Side-chain replacements in a minibinder against a DUF4406 protein

A tyrosine on a surface helix, offering both an aromatic ring and a hydroxyl group, is the most distinctive residue of this site on a bacterial DUF4406 domain-containing protein. Further along the helix lies a small nonpolar patch bordered by charged residues and histidines.

Target sequence: MKIYISIPISGRPLHEAKYQTEVIKAKLEHHGHECITPFDVCPAPDMPYAYYMGRDIEALLADDIHAVVFGIGFEDSKGCQLEHAAATIYGKHIIYQSCFYMLNFDTLTVK

Starting minibinder, 65 residues: MEKHIKEARKVLKKKGKNDRISDEELERIFYLNLGSQEDIDNETDDEIKEVAEVVVEAFINVENQ

The predicted pose of the binder on its target:
């Protein structure tokens, strides 16, 4: 399954955002899923926030994205809040990192 | 978290990266990205091995960026 990863980036050390992203990605890929991260979408440095946000929403809404995983802390991030609204409105399957302990990773469904 | 760190060190040694990260930073990645201490404490030995591989892979991927 192809999965978009939504995590808070602004207001925290970049390497911590990257660690959180890569742990989520590696766990999903270990179970045979493909992941798209915000860092994959726009590798260009020093672009305005709106540019990154626009590219991220485009990637999330792509027809081949079946699910979106929201990282711990997403509720306080404006970018994640917007991505959550987009996923909800356009019917993407929503998964929370905080609920991983009860998730069937092969089916991406709560046990 | 002692079992988790021990497993991560095994993976890091196999990859030649054992000296690239402290125990404290490994613990931070385990906590930051894997849920509560309760979830960590309840993991089976097989789950600990999988999580340790995931954490080390995350560290290596970030280091390569």
């Amino acid at each position: 399954m192809k999965i978009y990863i939504s995590i808070p980036i602004s207001g925290r050390p970049l390497h911590e955002a990257k660690y959180q992203t890569e742990v989520i990605k590696a766990k999903l890929e270990h179970h045979g899923h493909e992941c798209i991260t915000p860092f994959d979408v726009c590798p260009a440095p020093d672009m305005p926030y709106a540019y990154y946000m626009g590219r991220d929403i485009e990637a999330l809404l792509a027809d081949d994205i079946h699910a979106v995983v929201f990282g711990i802390g997403f509720e306080d991030s404006k970018g994640c809040q917007l991505e959550h609204a987009a996923a909800t409105i356009y019917g993407k399957h929503i998964i929370y990192q905080s609920c991983f302990y009860m998730l069937n990773f092969d089916t991406l469904t709560v046990k | 978290m002692e079992k988790h760190i021990k497993e991560a060190r095994k993976v890091l040694k196999k990859k030649g990266k054992n000296d690239r990260i402290s125990d404290e930073e490994l613990e931070r990645i385990f906590y930051l990205n894997l849920g509560s201490q309760e979830d960590i404490d309840n993991e089976t030995d097989d789950e600990i091995k999988e999580v340790a591989e995931v954490v080390v892979e995350a560290f290596i991927n970030v280091e390569n960026q």

All structures and outcomes here are computed, so they describe a model's expectation of binding and involve no measurement.

At the start, binder helix 2 meets target Glu16, Tyr19 and Val23, while binder helix 4 and the tail after it run along the target from His31 to Lys18. Each design makes one or two replacements in the template, the best-ranked binder so far.

1. Problem: What do Ile29Met and Asn33Arg, both in helix 2, do to the starting binder? Solution: Predicted affinity decreases sharply. In the template, Ile29 rests on target Tyr19 and Asn33 on target Val23, but the variant cannot be placed reliably. The longer side chains may fit poorly here, though neither can be blamed alone. The template stays.

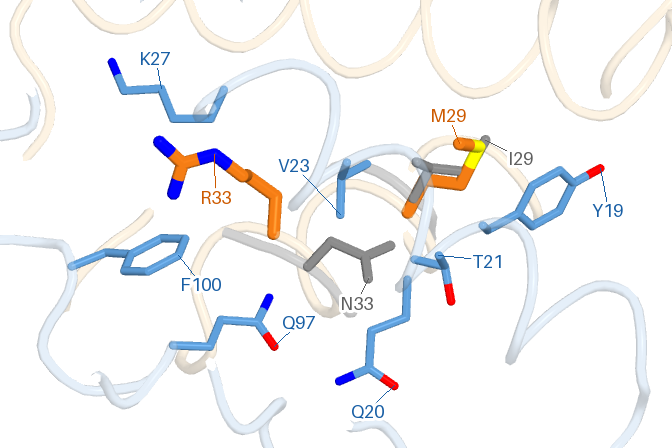
Ile29Met and Asn33Arg, with old side chains gray, new ones orange, and target residues including Tyr19, Val23 and Lys27 blue. These views use one predicted model apiece and draw its polar contacts as dashes; only those that persist from model to model count as bonds in the text.

2. Problem: How does Val51Asp in helix 4 fare? Solution: It is expected to help. The valine has no consistent partner on the target, whereas the aspartate forms a salt bridge with target Lys27. Binder Leu32 also settles against target Gln20. Pairing opposite charges at a previously idle position is the likely benefit, and this design becomes the template.

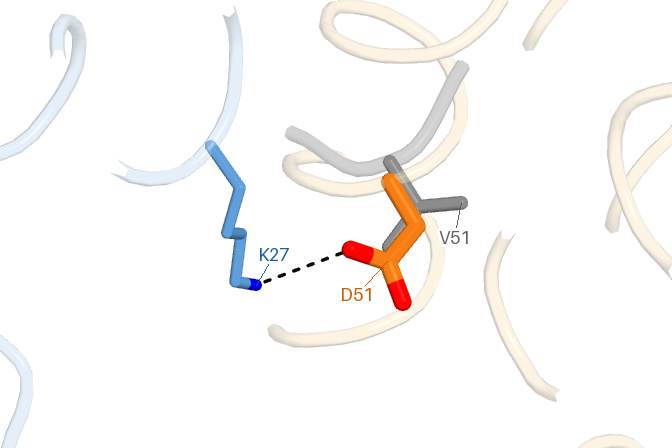
Val51Asp beside target Lys27.

3. Problem: What follows from Ala58Tyr in helix 4? Solution: Predicted affinity decreases greatly. The alanine's methyl group sits against target Glu22 and Val23, and with tyrosine no dependable bound arrangement emerges. The helices probably approach too closely to hold a large ring comfortably. Ala58 is kept.

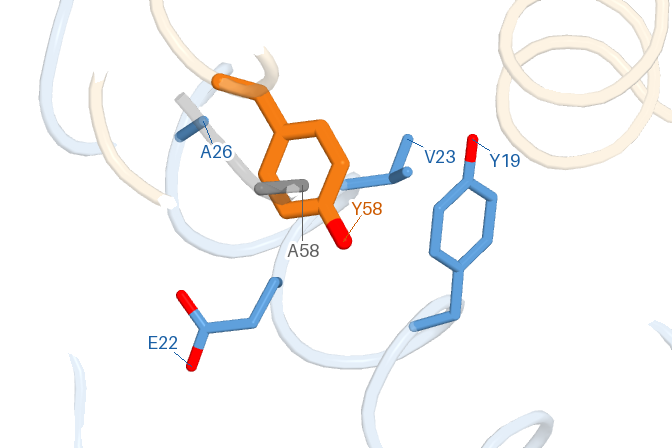
Ala58Tyr with target Tyr19, Glu22, Val23 and Ala26.

4. Problem: Does Val62Phe, near the end of helix 4, change the prediction? Solution: It is expected to hurt. Valine touches target Lys18, Tyr19 and Glu22, while phenylalanine trades Glu22 for His15. Elsewhere, binder Leu32 leaves target Gln20 and binder Glu50 stops leaning on target Lys27, suggesting that the rigid ring shifts the binder. The replacement is dropped.

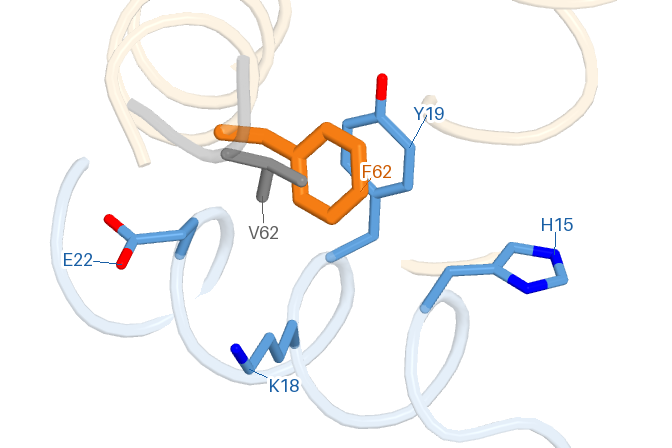
Val62Phe among target His15, Lys18, Tyr19 and Glu22.

5. Problem: What is the effect of Ala58Leu in helix 4? Solution: It is expected to hurt badly. Alanine's fit against target Glu22 and Val23 gives way to a complex too uncertain to interpret. Leucine is nonpolar like alanine, so its extra bulk is the likelier cause. The template is unchanged.

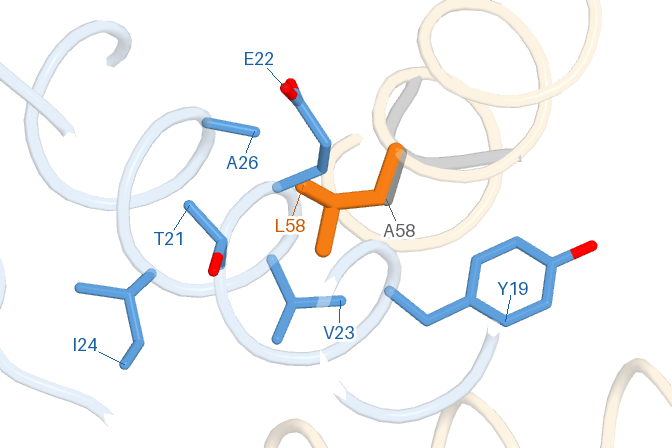
Ala58Leu, laid onto the earlier design's pose, near target Glu22, Val23 and Ala26.

6. Problem: How does the binder respond to Gln65Phe in its tail? Solution: Predicted affinity decreases. Glutamine hydrogen-bonds to target Lys18 and Glu22, but phenylalanine only lies against Lys18, and binder Val62 also loses touch with target Glu22. This charged end of the site seems to prefer an amide, which can both donate and accept hydrogen bonds. Gln65 stays.

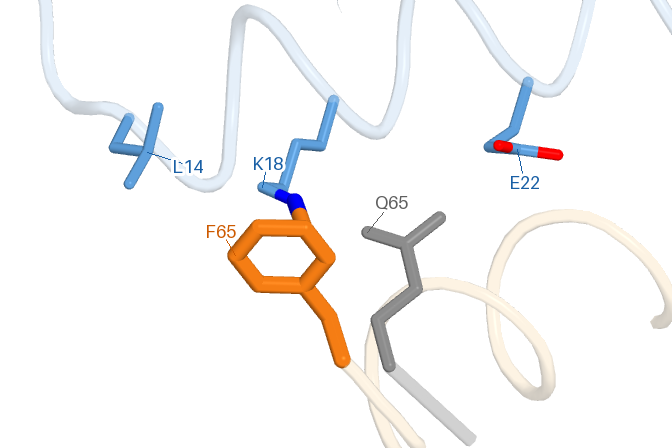
Gln65Phe with target Leu14, Lys18 and Glu22.

7. Problem: What happens when Ile29Leu in helix 2 accompanies Phe59Ile in helix 4? Solution: The pair is expected to hurt. Before and after, position 29 rests on target Tyr19 and position 59 only grazes it. Further away, binder Asn33 loses a backbone hydrogen bond to target Gln97, and binder Glu50 its packing against target Lys27. The binder's helices may sit differently, through either replacement. Neither is kept.

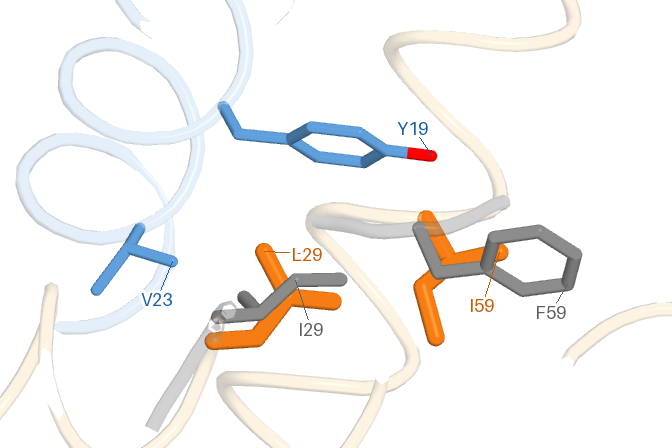
Ile29Leu and Phe59Ile near target Tyr19 and Val23.

8. Problem: What comes of Ala58Arg in helix 4 with Gln65Arg in the tail? Solution: Predicted affinity decreases steeply. The template has Ala58 against target Glu22 and Val23, and Gln65 bonded to target Lys18 and Glu22, but the variant has no trustworthy placement. Although arginine could pair with Glu22, crowding at position 58 plausibly outweighs that, and the tail may contribute too. Both are discarded.

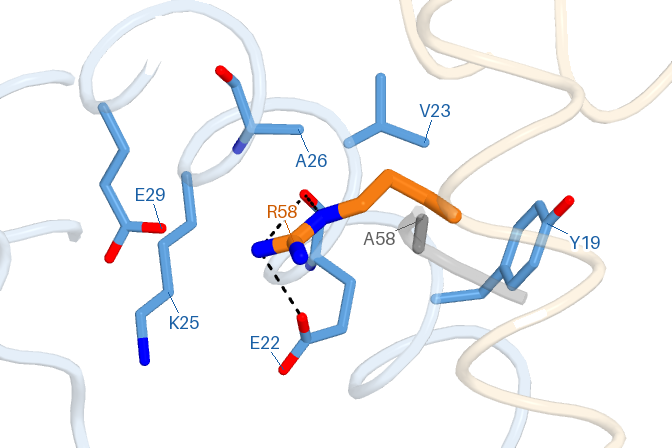
Ala58Arg with nearby target residues, including Glu22, Val23 and Ala26.

9. Problem: Where does Glu50Ser in helix 4 leave the design? Solution: Predicted affinity increases. Glutamate forms a salt bridge with target Lys27, touches His30 and hydrogen-bonds to His31, while serine holds no stable contact, so the local contacts do not explain the gain. The benefit may be indirect: binder Asn33 now hydrogen-bonds to target Lys27, and binder Glu25 and Leu32 close against target Tyr19, although binder Val54 leaves target Ala26. Ser50 joins the template.

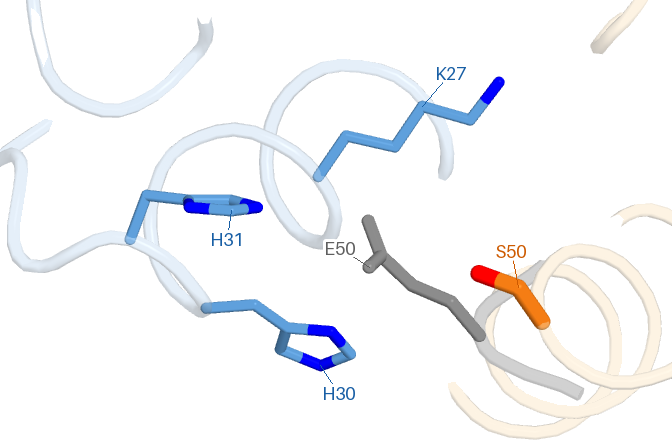
Glu50Ser beside target Lys27, His30 and His31.

10. Problem: What does Asn33Leu do in helix 2? Solution: It is expected to help. Leucine keeps the contact with target Val23 and the backbone hydrogen bond to Gln97, and lies against Lys27 where asparagine hydrogen-bonds to it. A nonpolar side chain probably suits the valine and the lysine's hydrocarbon stem. Binder Ser50 and Val54 gain contacts with target His30, while binder Glu25 lets go of target Tyr19. Leu33 is carried forward.

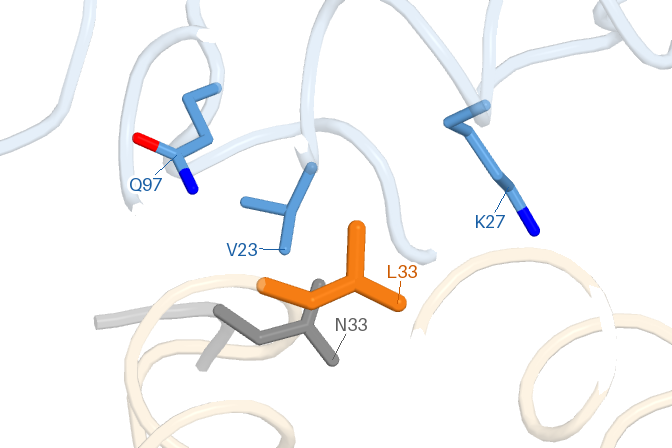
Asn33Leu with target Val23, Lys27 and Gln97.

11. Problem: How does this template take Ala58Phe in helix 4? Solution: Predicted affinity decreases. The ring retains alanine's contacts with target Glu22 and Val23 and reaches Tyr19 too. Despite some new contacts elsewhere, binder Ile29 comes off target Tyr19, Glu57 off target Ala26, and Ser50 off target His30. The ring appears to fit only by disturbing its neighbours, and alanine remains.

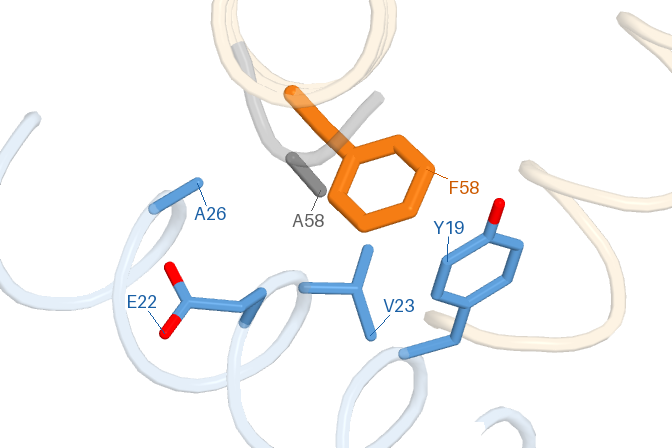
Ala58Phe among target Tyr19, Glu22, Val23 and Ala26.

12. Problem: What difference does Leu33Ile make in helix 2? Solution: It is expected to hurt severely. Both isomers touch target Val23 and Lys27 and keep the backbone bond to Gln97, and binder Leu34 even gains contact with target Phe100. The contacts leave the loss unexplained, though isoleucine's branching next to the backbone may suit this helical position less well. The template keeps leucine.

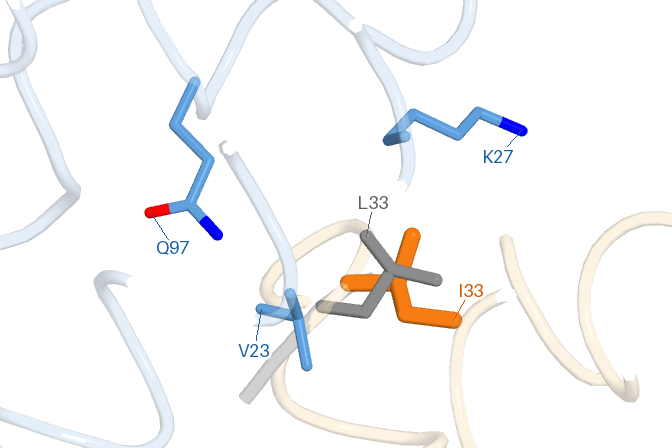
Leu33Ile near target Val23, Lys27 and Gln97.

13. Problem: What results from Leu32Gln in helix 2 with Val62Leu in helix 4? Solution: Predicted affinity decreases. Gln32 preserves the backbone bond to target Gln97 and adds contact with Gln20, while Leu62 meets target Lys18, Tyr19 and Glu22 as valine does. However, binder Gln65 loses its hydrogen bond to target Glu22, and binder Phe59 slips off target Tyr19. Those losses may be the cost, but cannot be assigned to either replacement. The template stands.

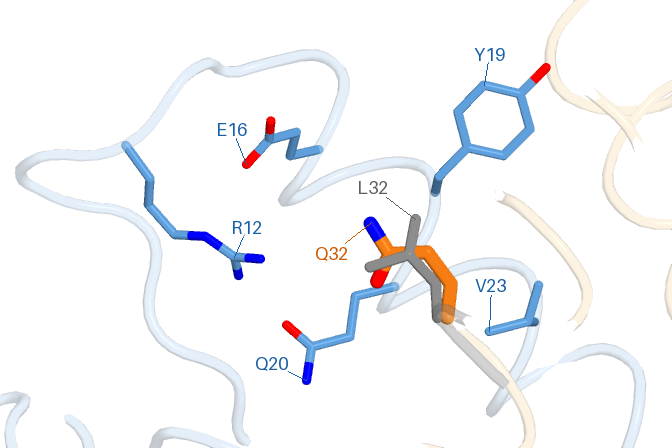
Leu32Gln with target residues including Glu16, Tyr19 and Gln20.

14. Problem: How does Glu57Asp in helix 4 compare? Solution: Predicted affinity is essentially unchanged. Glutamate rests on target Ala26 but sits near the like charge of target Glu29. The shorter aspartate avoids that approach and only brushes Ala26, so reduced repulsion may offset reduced packing. Glu57 stays.

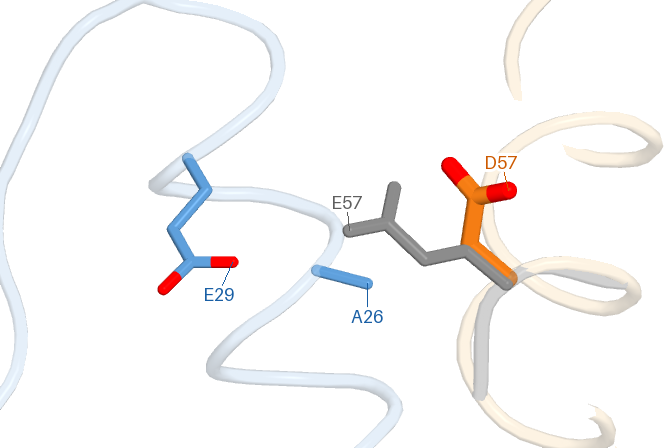
Glu57Asp beside target Ala26 and Glu29.

15. Problem: What do Leu32Tyr in helix 2 and Val54Phe in helix 4 do together? Solution: They are expected to hurt greatly. Tyr32 keeps leucine's backbone bond, adds hydrogen bonds to target Arg12 and Glu16, and lies against Glu16, Tyr19 and Gln20. Phe54 holds target Ala26, Lys27 and His30 but loses valine's contact with Val23. Hydrogen bonds from binder Leu33 to target Gln97 and binder Ser50 to target His30 also disappear. Bulk at position 54 may pry the surfaces apart, though it is not tested alone. Neither is adopted.

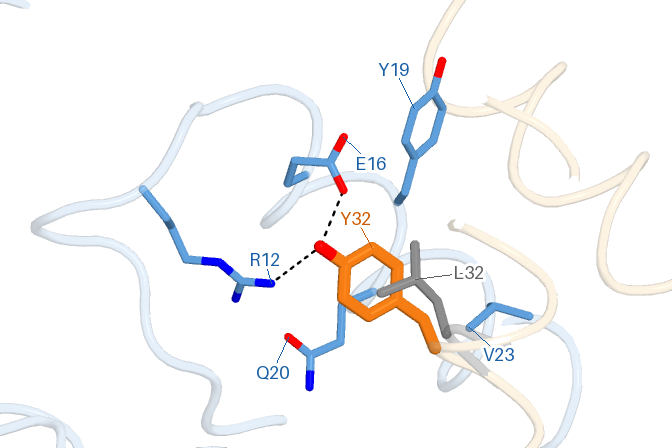
Leu32Tyr with target Arg12, Glu16, Tyr19, Gln20 and Val23.

16. Problem: What is the outcome of Ser50Arg with Glu57Gln, both in helix 4? Solution: Predicted affinity holds about level. Arginine merely skims target His30, giving up serine's hydrogen bond. Glutamine stays on target Ala26 and removes the like charge near target Glu29. The effects may cancel, or both may be small. The template is retained.

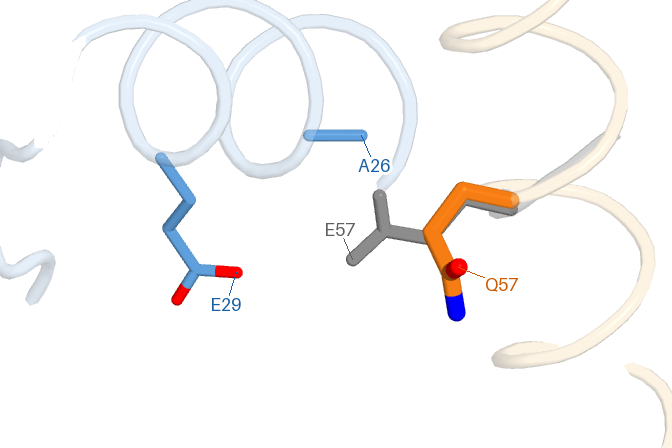
Glu57Gln near target Ala26 and Glu29.

17. Problem: How do Asp51Tyr and Val54His fare in helix 4? Solution: Predicted affinity decreases by a wide margin. Tyr51 scarcely reaches target Lys27, ending the salt bridge, and His54 keeps target Ala26, Lys27 and His30 but loses Val23. Binder Leu33 also parts from target Lys27. The lost charge pair and poorer nonpolar fit could both contribute, and Asp51 and Val54 remain.

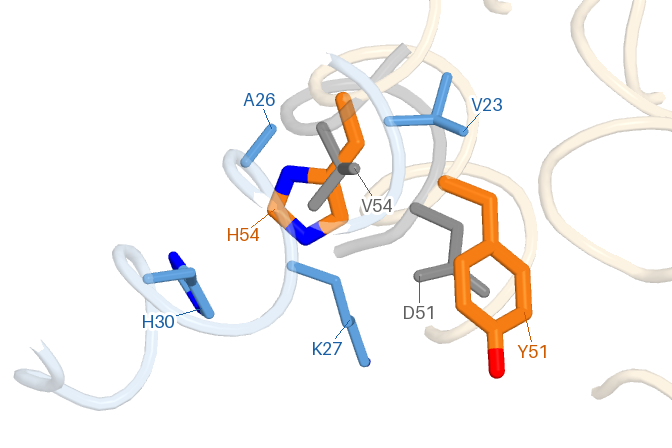
Asp51Tyr and Val54His with target Val23, Ala26, Lys27 and His30.

18. Problem: What happens with Asp39Val in helix 3 and Val62Met in helix 4? Solution: The pair is expected to help. Val39 settles against target Tyr101, which aspartate hardly reaches, and Met62 keeps valine's contacts with target Lys18, Tyr19 and Glu22. Binder Leu32 gains target Gln20, while binder Phe59 loses target Tyr19. Nonpolar contact with the Tyr101 ring, methionine's flexible fit, or both may be responsible. This design becomes the template.

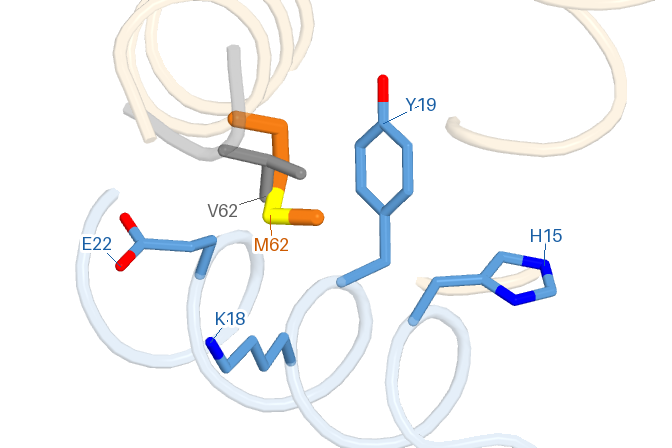
Val62Met among target His15, Lys18, Tyr19 and Glu22.

Design 18 is the best overall, carrying Asn33Leu, Asp39Val, Glu50Ser, Val51Asp and Val62Met. Its predicted affinity is far above that of the starting binder, and its interface is modelled with confidence.

Final sequence: MEKHIKEARKVLKKKGKNDRISDEELERIFYLLLGSQEVIDNETDDEIKSDAEVVVEAFINMENQ

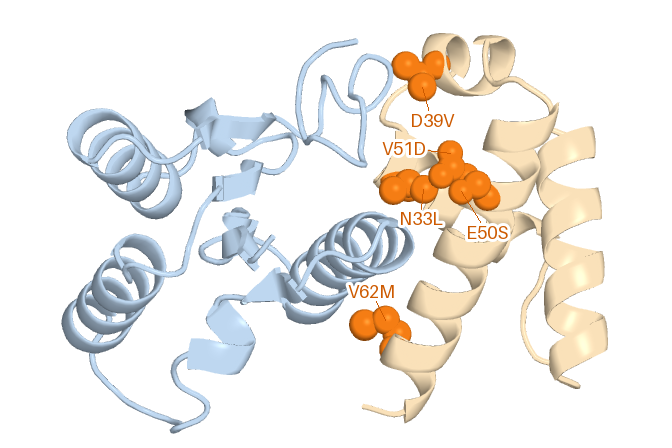
The whole final complex, with the target pale blue, the binder pale orange, and side chains that differ from the start as orange spheres.

The predictions favor a closely fitted nonpolar centre: leucine at binder position 33 against target Val23 and Lys27, valine at 54 against target Ala26, Lys27 and His30, and alanine at 58 against target Glu22 and Val23. Binder Ile29, Leu32 and Met62 surround target Tyr19, and binder Val39 reaches target Tyr101, although Val39 and Met62 are supported only as a pair.

Around that centre, they favor aspartate at 51 to pair with target Lys27, amides at 61 and 65 to hydrogen-bond with target Glu22, and intact backbone bonds from helix 2 to target Gln97. Position 50 does better with serine than glutamate, and position 57 seems tolerant of similar polar residues.

They weigh against larger side chains at 58, isoleucine at 33, phenylalanine at 62 or 65 and, on evidence from paired replacements only, rings at 54. Added contacts do not by themselves raise predicted affinity, so each replacement is best judged alongside what its neighbours lose.